Editing a nanobody against the small subunit of phosphomevalonate dehydratase

The target was the small subunit of phosphomevalonate dehydratase from TACK group archaea, or possibly one domain of it. The site consisted mostly of loops carrying a mixture of charged and aliphatic side chains.

Target sequence: MADVYRGRALVKGFAAGEVLISKEPISFFGDVDPDSGVIVKKGHELRGLSLSGKIFVFPYGIGSTVGSYIIYRLSKKGAAPSAIVNVQSEPIIVAGCVLAKIPLMDRLEVNPLEVLRSGYLVEVNCFKGELRVLSKKA

Starting nanobody sequence: EVKLVESGGGLVQPGGSLRLSCAASGSILGFALLGWYRQTPGKQRDLVADIVFIGITAYGDSVKGRFTISRDNTKNTVYLQMNSLKPEDTAVYYCYGLDPSVNRYWGQGTQVTVSS

Residues were numbered sequentially along each chain, without an antibody numbering scheme. All structures and binding outcomes were computed rather than measured.

In the starting model, target R47 met binder L33 in CDR1 and V52 in CDR2, formed a salt bridge with D50 and hydrogen-bonded to the backbone of I56. Target K42 lay against binder L47 and A58, with a salt bridge to D61 and a hydrogen bond to the Y59 backbone. Binder A32, L98 and V102 gathered around target L49. Binder I54 contacted target D33 and V38, and binder R104 hydrogen-bonded to the backbone of target E45. Each round edited the best binder so far, the incumbent, and was compared with it.

Round 1 tested A58T+L98G, replacing a CDR2 alanine that contacted target K42 and a CDR3 leucine that contacted target L49. The variant ranked far lower than the starting design and was discarded. It could not be placed reliably on the target. Glycine may have removed useful hydrophobic contact, or branched threonine may have crowded the lysine, but the edits were not separated.

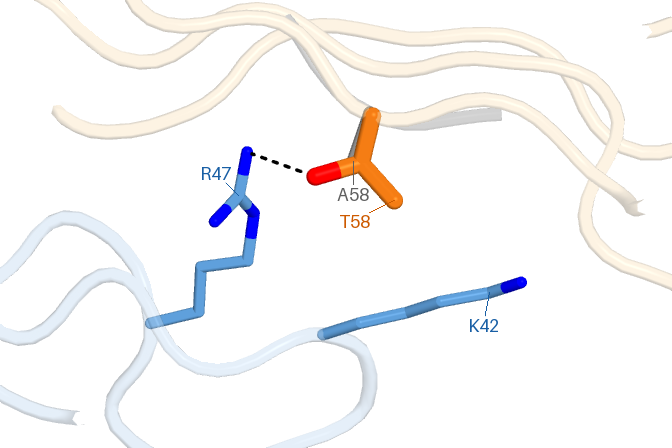
Binder edit A58T near target K42 and R47, with the old side chain in gray, the new one in orange and target residues in blue. In every panel, a dashed line is a polar contact in that particular model; the discussion ignores those that don't recur across predictions.

Round 2 introduced T57E in CDR2, where threonine only grazed target R47. Predicted binding was improved, and the variant became the incumbent. The glutamate also made only marginal contact with R47, so direct contacts did not explain the gain. Longer-range attraction between its negative charge and the arginine was one possibility.

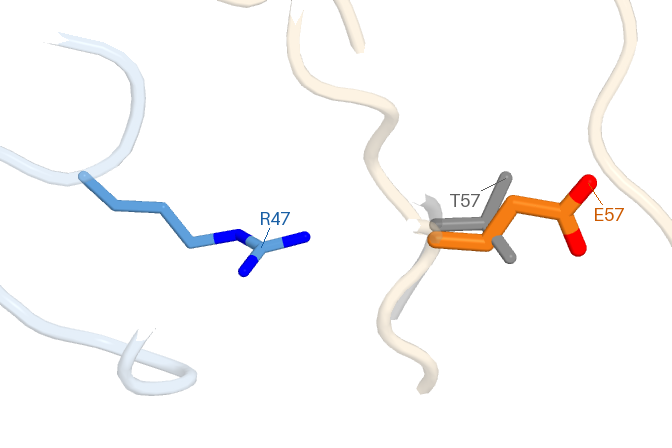
Binder edit T57E beside target R47.

In round 3, L33A shortened the CDR1 leucine that rested against target R47. The edit was predicted to be very damaging and was dropped. No dependable binding arrangement emerged. The leucine probably supplied a nonpolar surface for the long arginine side chain that a methyl group could not replace.

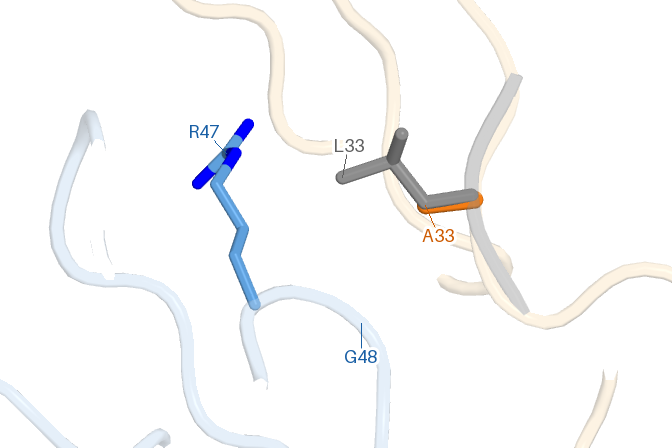
Binder edit L33A, overlaid on the earlier design's pose, with target R47 and G48.

Round 4 made P100Q at a CDR3 proline in faint contact with target L49. This variant scored above the incumbent and replaced it, carrying T57E along. Glutamine remained just as peripheral to L49, leaving no explanation in the contacts. Removing proline's backbone constraint may have let the loop settle more favorably.

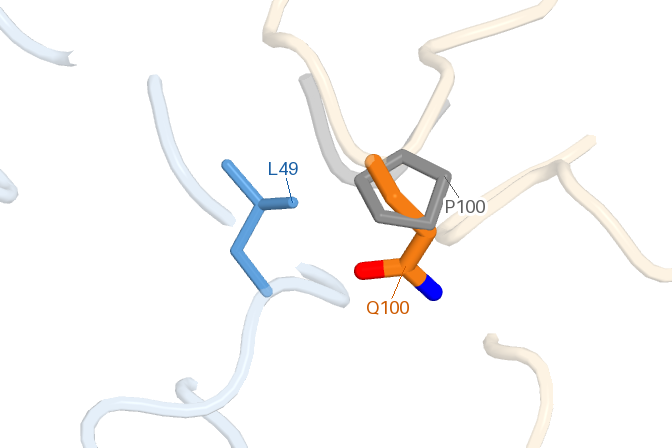
Binder edit P100Q beside target L49.

Round 5 tested L98F at the CDR3 leucine, which by then contacted target L46 as well as L49. Predicted binding was sharply reduced, and leucine was retained. Phenylalanine kept the L49 contact but lost L46, suggesting that a flat, rigid ring fitted this aliphatic patch less well.

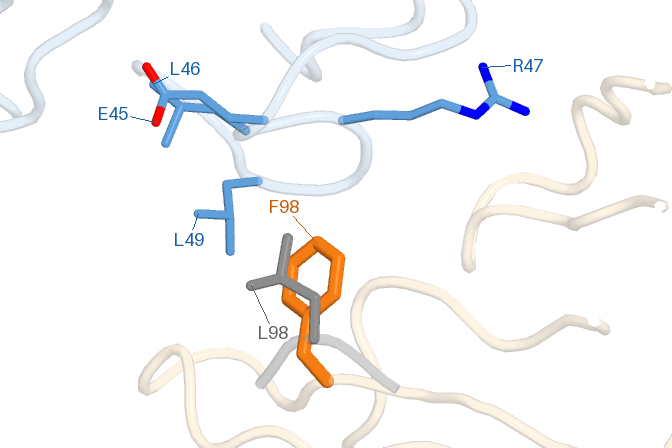
Binder edit L98F with target E45, L46, R47 and L49.

In round 6, L33F put an aromatic ring in place of the leucine lying against target R47. The variant ranked far below the incumbent and was set aside. Its position on the target was uncertain. Together with the alanine result, this suggested that the position depended on size and shape as well as hydrophobicity.

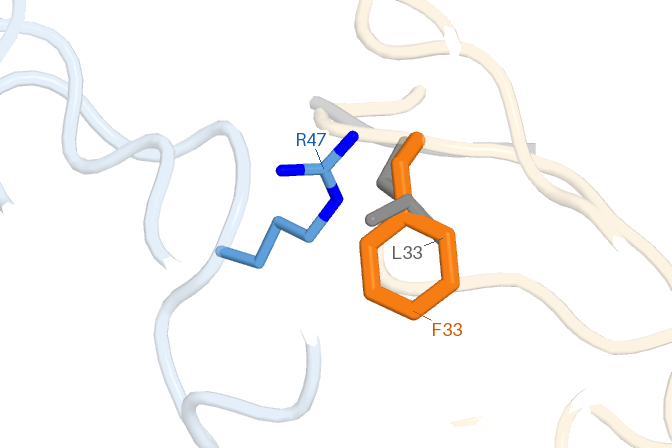
Binder edit L33F beside target R47.

Round 7 combined A58M+D99N. The alanine had contacted target K42, while the CDR3 aspartate had only brushed target L49. The pair was predicted to be very harmful and was not kept. Modelling gave no reliable complex. Methionine might have fitted poorly beside the lysine, or losing a negative charge might have mattered near this partly basic site, but neither edit was tested alone.

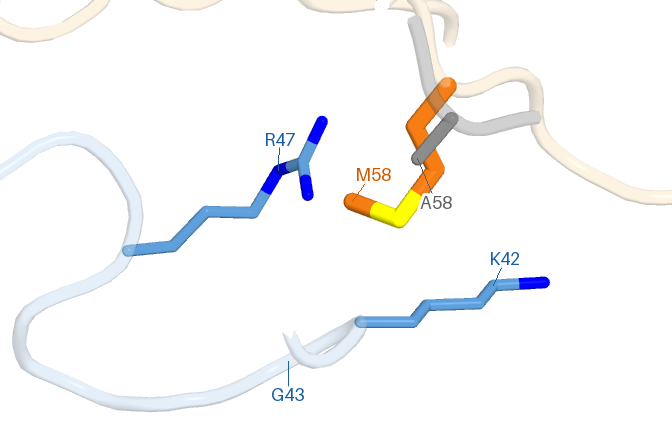
Binder edit A58M with target K42, G43 and R47.

Round 8 examined D50Q, at the CDR2 aspartate that lay against target R47 and formed a salt bridge with it. The variant scored far below the incumbent, which stayed in place. No binding mode could be assigned with confidence. Glutamine is neutral and longer than aspartate, so loss of a well-positioned charge pair was the likely cause.

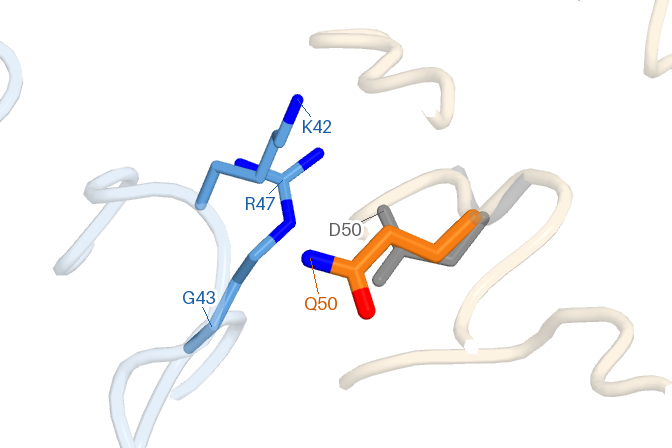
Binder edit D50Q, overlaid on the earlier design's pose, with target K42, G43 and R47.

Round 9 applied L33I+V52I. Both original residues contacted target R47, and the valine also met target G48. Predicted binding was greatly reduced, and the pair was rejected. The isoleucines kept those partners, but binder I54 lost its contact with target D33. Binder V102 gained contact with target S118, and the backbone of binder S101 hydrogen-bonded to target K137. Altered branching or added bulk may have shifted the interface unfavorably despite these gains, though the contacts did not show which edit was responsible.

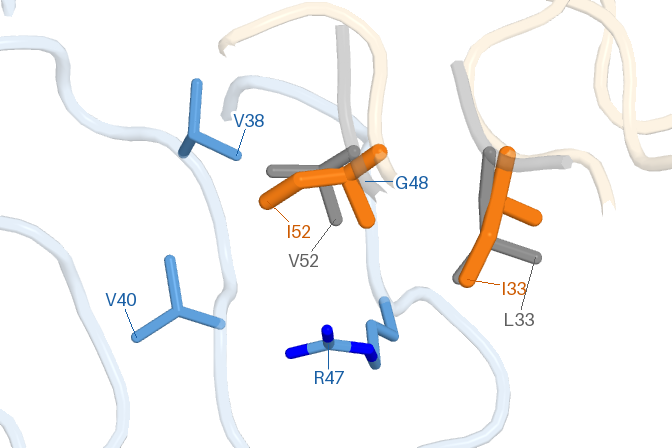
Binder edits L33I+V52I with target V38, V40, R47 and G48.

Round 10 tested D50K+L98Y, replacing the aspartate paired with target R47 and the leucine against target L46 and L49. The combination ranked far lower and was discarded. It yielded no trustworthy placement. Lysine would be expected to repel the arginine, and tyrosine put a ring where phenylalanine had fared poorly, so either edit could have contributed.

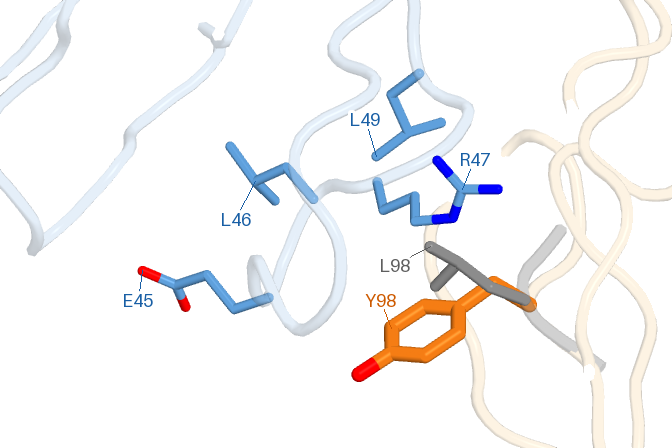
Binder edit L98Y, overlaid on the earlier design's pose, with target E45, L46, R47 and L49.

In round 11, A32F enlarged the CDR1 alanine that sat against target G48 and L49. The edit was predicted to be highly damaging, and alanine stayed. The complex could not be modelled with confidence. Because glycine lets a partner approach the backbone closely, there was probably too little room for a phenyl ring.

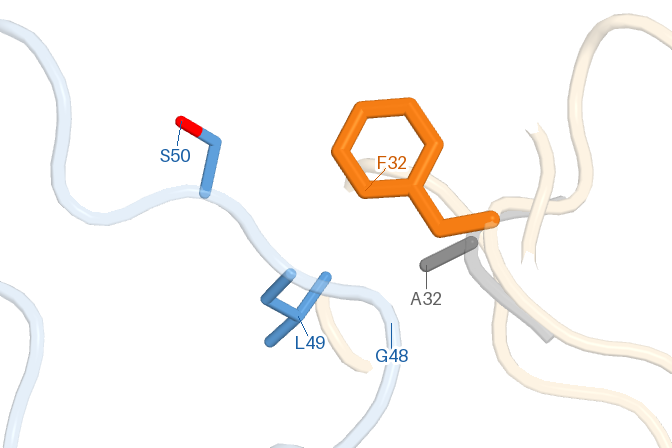
Binder edit A32F with target G48, L49 and S50.

Round 12 made Y59T at a CDR2 tyrosine whose backbone hydrogen-bonded to target K42. Predicted binding was essentially unchanged, and the incumbent kept its tyrosine. Threonine preserved the hydrogen bond, consistent with a main-chain interaction that did not need the aromatic ring.

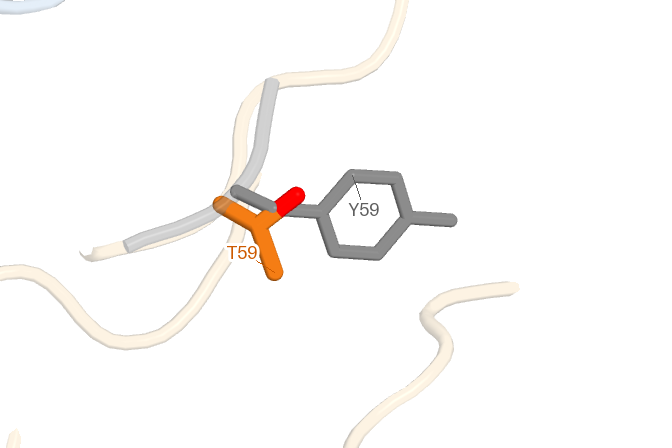
Binder edit Y59T, with no target residue near enough to be drawn.

Round 13 combined V52I+F53S in CDR2. The valine had contacted target R47 and G48, and the phenylalanine target V38. The pair was predicted to be advantageous and was carried forward. Binder I52 kept both partners and also reached target V40, while S53 only skimmed target G48. Binder V102 gained contact with target S118. Isoleucine's extra carbon may have filled space beside V40, perhaps helped by its smaller neighbor. Neither edit could be credited alone, particularly as V52I had been part of a much lower-ranked pair in round 9.

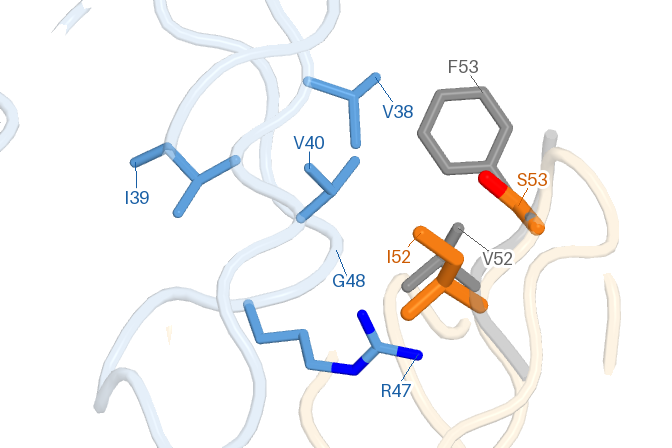
Binder edits V52I+F53S with target V38, I39, V40, R47 and G48.

Round 14 tested A58E+N103W. The alanine lay against target K42, whereas the CDR3 asparagine had no consistent target contact. The variant ranked lower and was not adopted. Binder E58 contacted target K42 and R47 and formed a salt bridge with the latter, while W103 found no regular partner. However, binder L47 lost its packing with target K42, as did binder D50 with target R47. The new charge pair may have come at the expense of the existing fit, although an effect of the tryptophan could not be excluded.

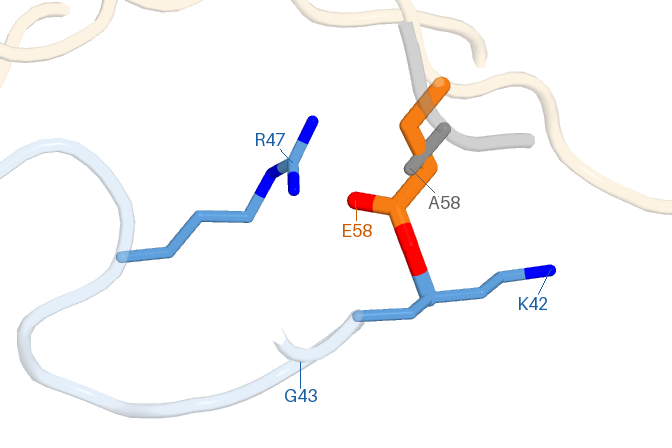
Binder edit A58E with target K42, G43 and R47.

Round 15 introduced D50E+S101D, changing the aspartate salt-bridged to target R47 and a CDR3 serine without persistent target contact. The variant scored far below the incumbent and was dropped. Its binding geometry was unresolved. Glutamate kept the charge but added length, which hinted that the salt bridge needed aspartate's shorter reach. S101D could also have been responsible.

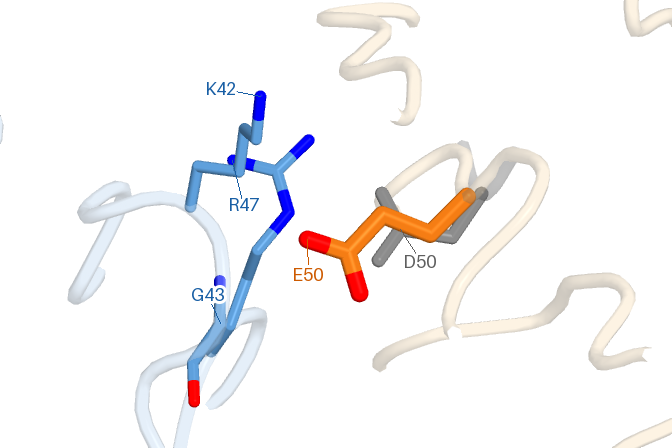
Binder edit D50E, overlaid on the earlier design's pose, with target K42, G43 and R47.

Round 16 paired L33F+E57G, replacing the leucine against target R47 and the glutamate at that arginine's margin. Predicted binding was strongly reduced, and the incumbent stood. Binder F33 still contacted R47 and G57 remained marginal, but binder L47 lost target K42, and binder R104 lost its hydrogen bond to the target E45 backbone. L33F had been predicted to be very harmful alone and probably contributed again, while removing the glutamate may have added to the cost.

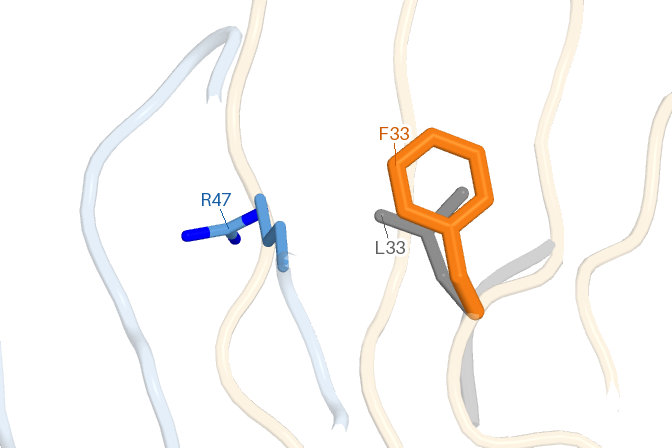
Binder edit L33F next to target R47.

The best design overall was the round 13 variant, carrying V52I+F53S+T57E+P100Q. It ranked far higher than the starting nanobody, and its interface was predicted with confidence.

Final sequence: EVKLVESGGGLVQPGGSLRLSCAASGSILGFALLGWYRQTPGKQRDLVADIISIGIEAYGDSVKGRFTISRDNTKNTVYLQMNSLKPEDTAVYYCYGLDQSVNRYWGQGTQVTVSS

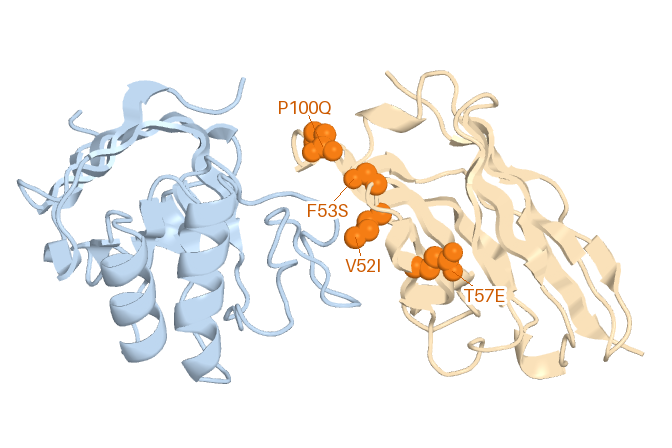
The whole final complex, with the target in pale blue, the binder in pale orange and side chains that differ from the start as orange spheres.

Overall, the predictions favored a binder that closely fitted target R47, K42 and the neighboring aliphatic residues. Around target R47, this meant aspartate at binder position 50, leucine at 33 and the backbone hydrogen bond from 56. Around target K42, the best design kept a small alanine at binder position 58, though its replacements were tested only in pairs, along with the unedited L47 and D61. Position 59 acted through its backbone and tolerated threonine. The patch of target L46, G48 and L49 favored alanine at binder position 32 and leucine at 98, while the unedited binder I54, V102 and R104 completed the interface.

Predicted gains came from glutamate at 57 and glutamine at 100, both peripheral, and from isoleucine at 52 together with serine at 53. The predictions argued against aromatic rings at 32, 33 and 98, against shrinking L33 or replacing D50, and against variants that gained new contacts while giving up established packing around target R47 and K42.